The nanobody covers a surface of the maltose acetyltransferase domain-containing protein from Bacillaceae that comprises a short strand, the loops around it and one face of a helix near the N terminus. All structures and binding changes described here are computed predictions rather than experimental observations.

Target sequence: MKDKLKIHYKRGTEELKRDNIRAHRLNQEFNNTDVEEFERKEEIIRTLFGSVGDHPSLEHNFHCDLGYNIHVGDNFYAGYNCTILDMTEVIIGDNYLYENGDKLAEKLALLDD

Starting nanobody sequence: EVQLVESGGGLVQPGGSLRLSCAASGFIFYRSGMSWVRQAPGKGLEWIGRILVDGSTAWNPSLESLVTISRDNSKNTLYLQMNSLRAEDTATYYCARLVIIIDSSGETTVLPVWGQGTTVTVSS

Predicted starting complex, target first:
Amino acid sequence: MKDKLKIHYKRGTEELKRDNIRAHRLNQEFNNTDVEEFERKEEIIRTLFGSVGDHPSLEHNFHCDLGYNIHVGDNFYAGYNCTILDMTEVIIGDNYLYENGDKLAEKLALLDD
Amino acid sequence: EVQLVESGGGLVQPGGSLRLSCAASGFIFYRSGMSWVRQAPGKGLEWIGRILVDGSTAWNPSLESLVTISRDNSKNTLYLQMNSLRAEDTATYYCARLVIIIDSSGETTVLPVWGQGTTVTVSS
Repeated sequence: MKDKLKIHYKRGTEELKRDNIRAHRLNQEFNNTDVEEFERKEEIIRTLFGSVGDHPSLEHNFHCDLGYNIHVGDNFYAGYNCTILDMTEVIIGDNYLYENGDKLAEKLALLDD
Repeated sequence: EVQLVESGGGLVQPGGSLRLSCAASGFIFYRSGMSWVRQAPGKGLEWIGRILVDGSTAWNPSLESLVTISRDNSKNTLYLQMNSLRAEDTATYYCARLVIIIDSSGETTVLPVWGQGTTVTVSS
């Protein structure tokens, strides 16, 4: 017997889908750049992120959920396989060095009193 | 200008239920995670929980199954459902935008924009 799946989604989820697809396409485009395409890589980063300071550097392979919620300051560096789960606004300060393989914003901690 | 306006507070008896609303304007609501916080008279702020862009929720473990956070992006409105209310749930309830700050010291969740609050009084 074939199960029939009735997919129900709330109004507004089409906007989220569009935004997610946009980010995933830009992730793919970034990750398909040649390693020496420094200008192209920076152009994609500035299109993908909500704001970017001076001298961003990002290694392959990068992934995020939305892109526009990511705001980085000056001299942002992220090594290989960086993932930013930006299901809310994520602000990364100046001179941040991301270590390879870690996920950023993966855990939203409880607020301290 | 970013504005958050809470409503739905009032007097409720112990054991009762109440649904609070937070009307948002001045920013793109569906792109933002949101949080609820409360402050009992004479006490500090207590985090209730948050809801992310994808609808995922987390809450203060001390509140267990007493609260449900939801959102309606088509109405730019955040909701807090509270059940089995007790006298200690008497507080002013605030909604806020949720932001994560990452720097050399780690990840910090902040609430840079708050509403003015709505007061809930649980009393016989």

Numbering is sequential along each chain and follows no antibody scheme. Initially, CDR1 meets the target helix at Glu15 and Asp19, CDR2 rests against target Met87, and CDR3 pairs with the target backbone at Glu89, Ile91 and Gly93. Each trial substitutes binder residues in the current lead, at first the starting design, and is compared with that lead.

Trial 1 changes Arg31 to Phe in CDR1 and Glu107 to Asp in CDR3, and predicted binding is weaker. Phe31 preserves the contacts with target Tyr68 and Asn69, and Asp107 still hydrogen-bonds to the backbone of target Ala105. The pose shifts, however, and binder Val53 leaves target Leu16, which may contribute to the loss.

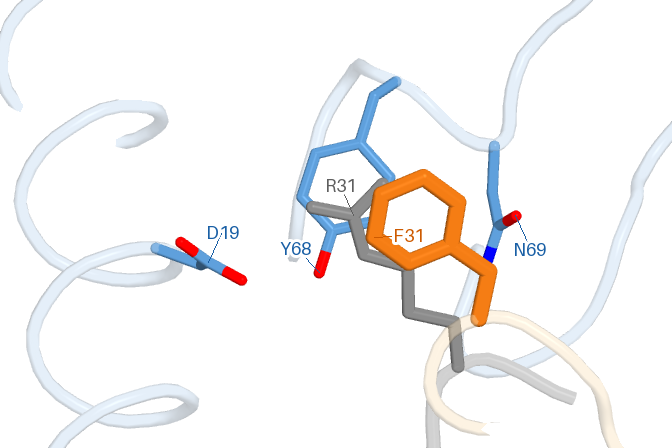
Arg31 to Phe near target Asp19, Tyr68 and Asn69, with the old side chain gray, the new one orange and target residues blue. In every panel, a dashed line is a polar contact in that particular model; the text follows the consensus of the predictions, so the two can differ.

Trial 2, Arg50 to Tyr in CDR2 with Val99 to Ser in CDR3, comes out ahead in the prediction. Arg50 only grazes target Leu108, whereas the tyrosine ring lies against Leu108 and Leu110. Ser99 gives up packing against target Ile91 but adds a hydrogen bond to Glu89, a natural partner for a hydroxyl. Binder Arg31 gains a salt bridge to target Asp19, while binder Arg97 loses one to Glu89. Both substitutions are carried forward, their separate contributions unresolved.

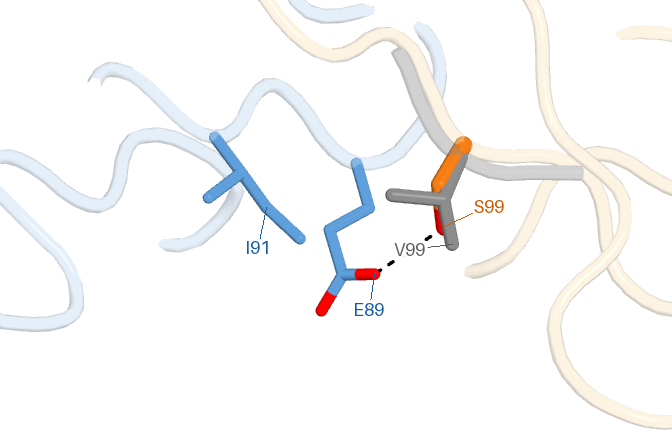
Val99 to Ser beside target Glu89 and Ile91.

In trial 3, Arg31 to Met and Arg97 to Tyr in CDR3 have a strongly negative predicted effect. Methionine keeps the contacts with target Tyr68 and Asn69 but cannot form the salt bridge to Asp19, which also loses its hydrogen bond from binder Tyr30. A new hydrogen bond between Tyr97 and target Glu89 apparently fails to compensate.

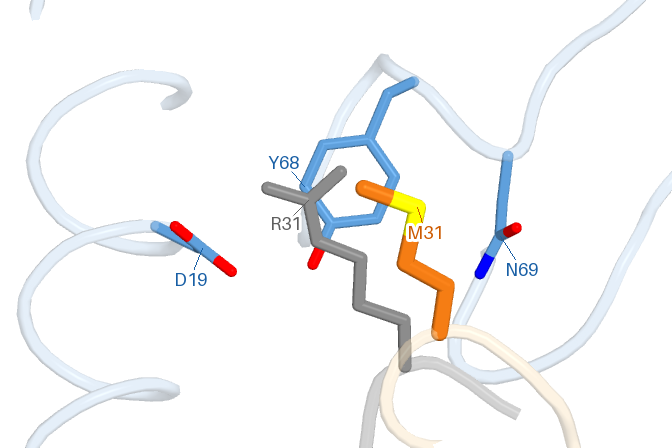
Arg31 to Met with target Asp19, Tyr68 and Asn69.

Trial 4 changes Asp54 to Glu in CDR2 and Thr109 to Asp in CDR3, and predicted binding is stronger. Glu54 stays against target Met87 and adds a backbone hydrogen bond with Tyr9. Where Thr109 makes only glancing contact, Asp109 sits against target Leu108 and Ala109 and hydrogen-bonds to the latter's backbone. Either new bond could explain the gain, and both substitutions join the current lead.

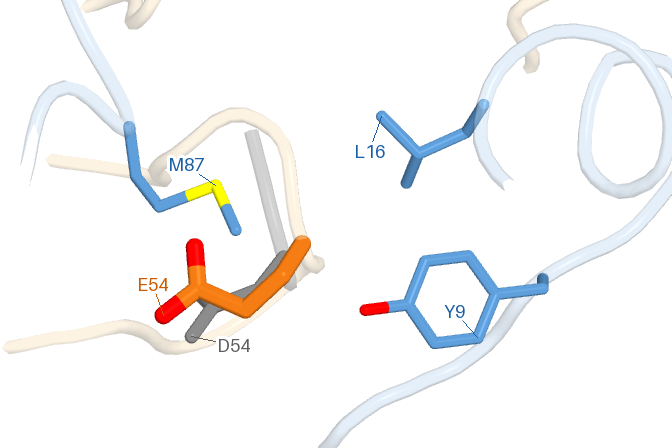
Asp54 to Glu among target Tyr9, Leu16 and Met87.

Trial 5 pairs Arg31 to Lys with Ser99 to His and comes out far behind in the prediction. No reliable pose emerges, so the new contacts are unknown. Lysine keeps the charge that pairs with target Asp19 but lacks arginine's hydrogen-bonding geometry, and histidine may be too bulky for serine's place beside target Glu89.

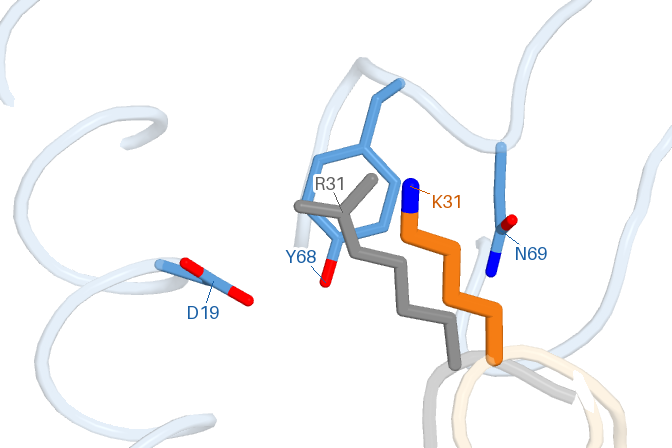
Arg31 to Lys with target Asp19, Tyr68 and Asn69.

For trial 6, Glu54 to Phe with Ile100 to Val in CDR3, the predicted effect is negative. Phe54 adds packing against target Leu16 and Asn20 but loses the bond to Tyr9, and binder Tyr30 and Arg31 lose their polar links to target Asp19. The shorter Val100 retains its backbone pairing but no longer reaches target Thr88 or Ala105.

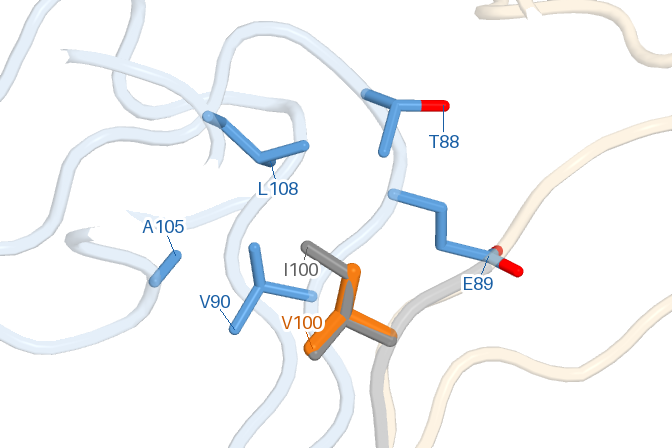
Ile100 to Val amid target Thr88, Glu89, Val90, Ala105 and Leu108.

Trial 7 combines Trp59 to Tyr in CDR2 with Ile100 to Val, leaving predicted binding essentially unchanged. Tyr59 loses tryptophan's contact with target Lys4, and Val100 keeps only its backbone bonds to target Glu89 and Ile91. Unless the two effects cancel, valine is tolerated, which points to Phe54 as the likelier liability in trial 6. The current lead stays.

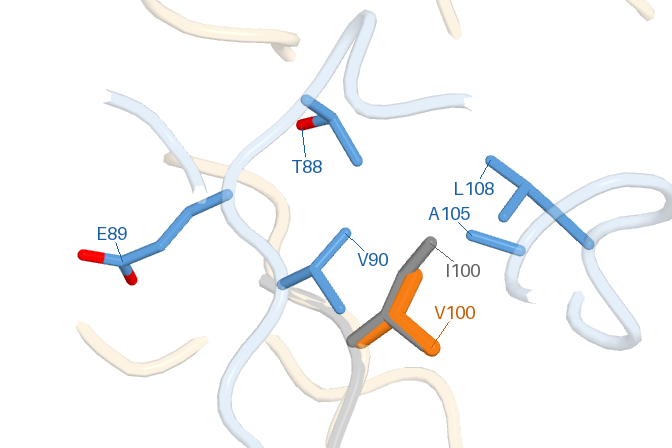
Ile100 to Val with target Thr88, Glu89, Val90, Ala105 and Leu108.

With Tyr50 to Arg and Ile100 to Val in trial 8, predicted binding is weaker. Arginine largely gives up tyrosine's contact with target Leu108, Val100 again sheds some packing, and binder Ile102 loses its backbone bond to target Gly93. Given trial 7, the probable cause is the exchange of an aromatic ring for a charge beside leucine.

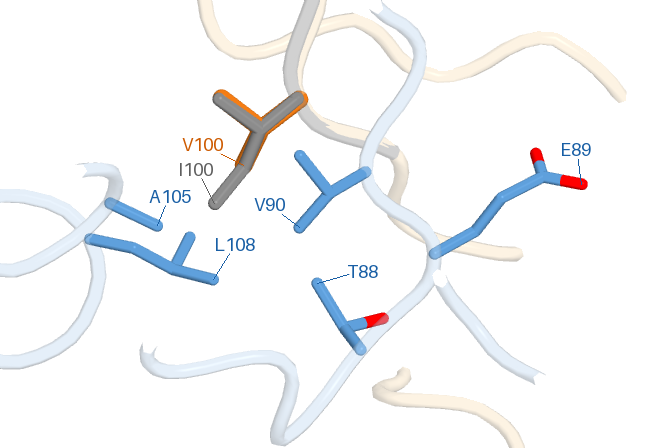
Target Thr88, Glu89, Val90, Ala105 and Leu108 around the Ile100 to Val substitution.

Trial 9, Leu52 to Ile and Trp59 to Glu, both in CDR2, comes out behind in the prediction. In a shifted pose, Ile52 keeps target Met87 but trades Thr88 for Leu108. Glu59 loses target Lys4 and finds no stable partner. Either the altered branching or the loss of the large ring could be responsible.

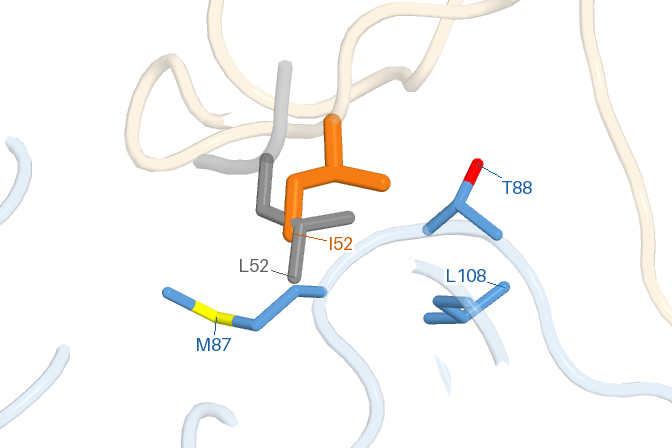
Leu52 to Ile near target Met87, Thr88 and Leu108.

Trial 10 changes Gly33 to Lys in CDR1 and Arg97 to Lys, and predicted binding is much weaker. The variant cannot be placed with confidence. In the current lead, Gly33 makes a backbone hydrogen bond to target Thr88, a close approach that a long side chain may obstruct. Arg97 only brushes target Glu89, making its replacement the less obvious cause.

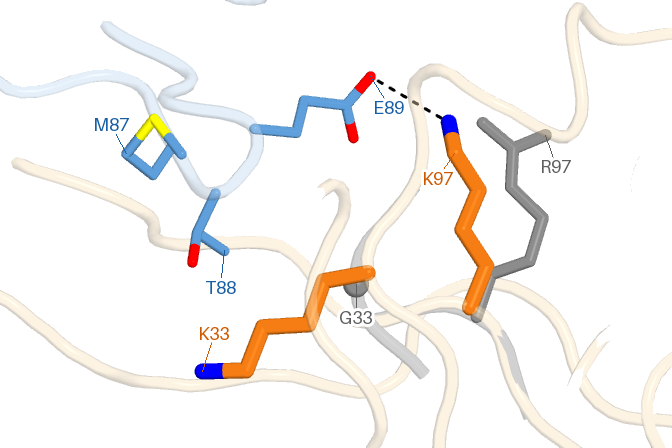
Gly33 to Lys and Arg97 to Lys beside target Met87, Thr88 and Glu89.

In trial 11, Gly33 to Lys and Ile100 to Lys have a large negative predicted effect. Again the pose is uncertain. Besides possible crowding at position 33, Lys100 would bring a charge to where isoleucine nestles against target Thr88, Ala105 and Leu108.

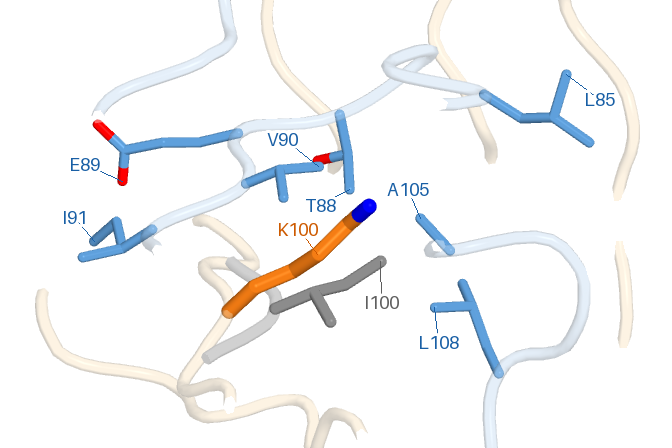
Ile100 to Lys, laid onto the earlier design's pose, with target Leu85, Thr88, Glu89, Val90, Ile91, Ala105 and Leu108.

Trial 12 introduces Leu52 to Gln and, in CDR3, Ile102 to Met, and comes out far behind in the prediction. Without a dependable pose, only the old contacts offer clues. Glutamine would put a polar amide where leucine meets target Met87 and Thr88. Flexible methionine may fit less well than isoleucine among target Val90, Ile92, Tyr96 and Leu104.

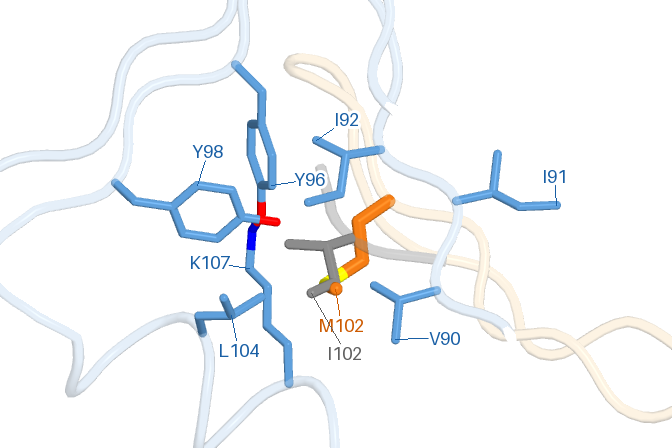
Ile102 to Met with target Val90, Ile91, Ile92, Tyr96, Tyr98, Leu104 and Lys107.

For trial 13, Ser32 to Ala in CDR1 with Val53 to Ala in CDR2, the predicted effect is positive. Ala32, like serine, makes only marginal contact, and Ala53 preserves valine's packing against target Leu16 and Met87 and its backbone bond to Met87. These local contacts do not explain the gain. The smaller side chains may permit the accompanying shift in pose, which brings binder Tyr30 against target Leu16 and leaves binder Tyr50 on target Lys107 instead of Leu108. Both substitutions enter the current lead.

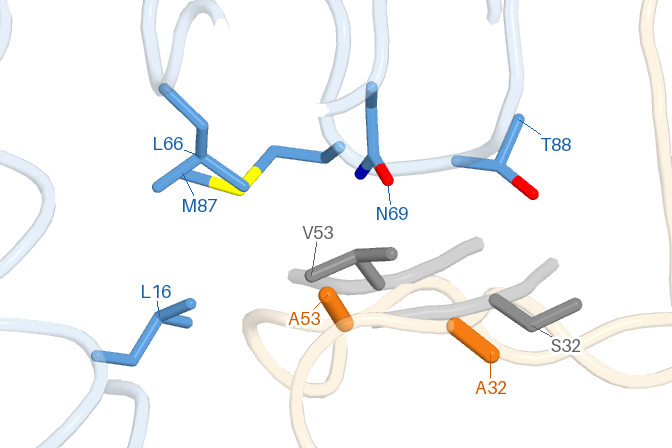
Val53 to Ala and Ser32 to Ala among target Leu16, Leu66, Asn69, Met87 and Thr88.

Trial 14 changes Glu54 to Leu and Arg97 to Lys, and predicted binding is far weaker. Leu54 touches target Leu16 as well as Met87, while Lys97, like arginine, scarcely reaches target Glu89. The pose shifts and binder Arg31 loses its salt bridge to target Asp19, a loss that may outweigh the added packing.

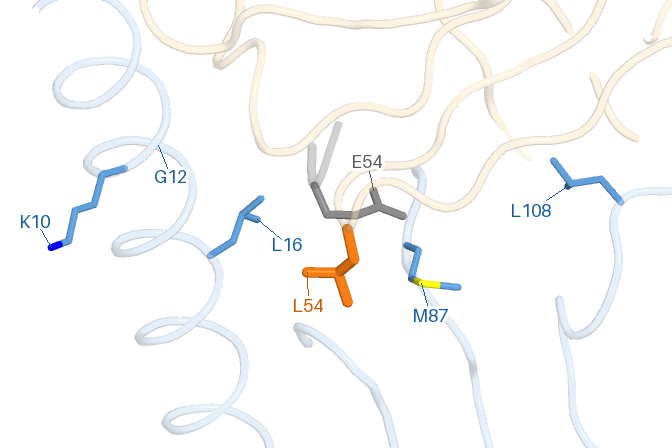
Glu54 to Leu with target Lys10, Gly12, Leu16, Met87 and Leu108.

Trial 15, Glu54 to Val with Ser104 to Tyr in CDR3, falls far behind in the prediction. Val54 remains on target Met87, and Tyr104 lies against target Asn95, whereas serine only skims Tyr96. The pose again shifts, and the likely cost is that binder Tyr30 and Arg31 lose contacts with target Asp19.

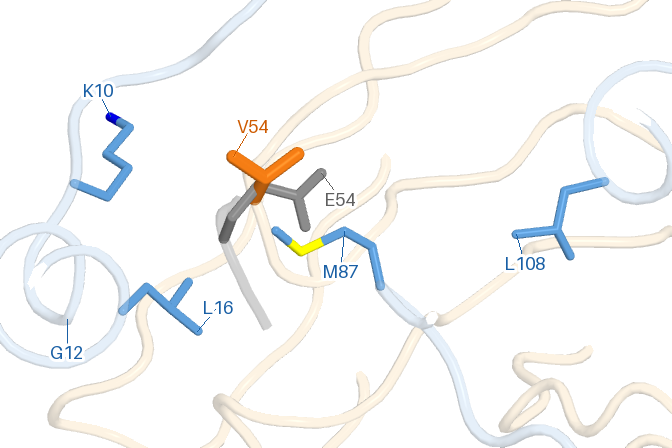
Glu54 to Val with target Lys10, Gly12, Leu16, Met87 and Leu108.

In trial 16, Glu54 to Trp and Ile101 to Asn in CDR3 have a strongly negative predicted effect. Tryptophan extends beyond target Met87 to Leu16, Lys17 and Asn20, and Asn101 meets target Ile91 more closely than isoleucine does. Yet the pose shifts and the salt bridge to target Asp19 breaks. All four variants with a hydrophobic residue 54 lose this bridge, suggesting that glutamate helps to seat the binder against the helix, although each carries a second substitution.

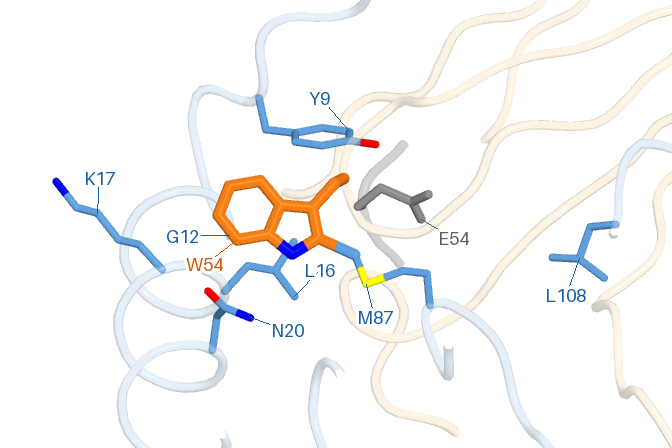
Glu54 to Trp with target Tyr9, Gly12, Leu16, Lys17, Asn20, Met87 and Leu108.

The best design of the series is that of trial 13, carrying Ser32 to Ala, Arg50 to Tyr, Val53 to Ala, Asp54 to Glu, Val99 to Ser and Thr109 to Asp. Its predicted binding is far stronger than that of the starting design, and its interface is modelled with confidence.

Final nanobody sequence: EVQLVESGGGLVQPGGSLRLSCAASGFIFYRAGMSWVRQAPGKGLEWIGYILAEGSTAWNPSLESLVTISRDNSKNTLYLQMNSLRAEDTATYYCARLSIIIDSSGETDVLPVWGQGTTVTVSS

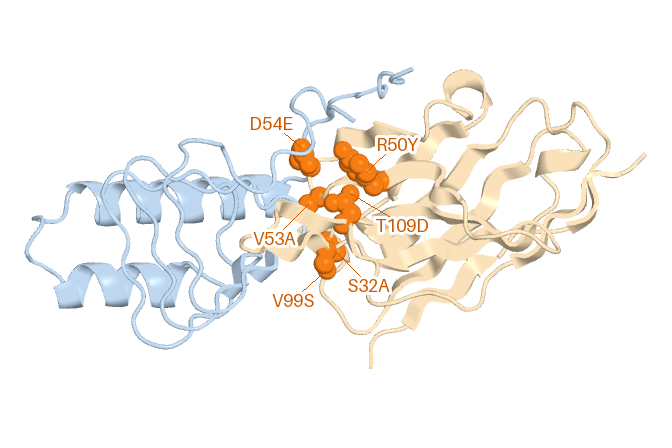
The final complex, with the target pale blue, the binder pale orange and side chains that differ from the start as orange spheres.

Against this target, the predictions favor a CDR3 that pairs backbone to backbone with target Glu89 and Ile91 and presents branched hydrophobic side chains at binder positions 100 and 102. Isoleucine serves at both, and valine appears tolerable at 100. Around this core they favor matched polar partners: binder Tyr30 and Arg31 for target Asp19, binder Ser99 for target Glu89, and binder Asp109 for a salt bridge to target Lys107. Near target Met87 and Thr88, the preferred binder residues are small at 32, 33 and 53, leucine at 52 and glutamate at 54, with tyrosine at 50 reaching target Lys107.

Because substitutions come in pairs, individual preferences remain inferences. Within that limit, the predictions disfavor replacing binder Arg31, placing lysine at 33, making 54 hydrophobic, or adding polar groups at 52 and 100. Variants that gain packing but lose the salt bridge to target Asp19 consistently come out behind in the prediction.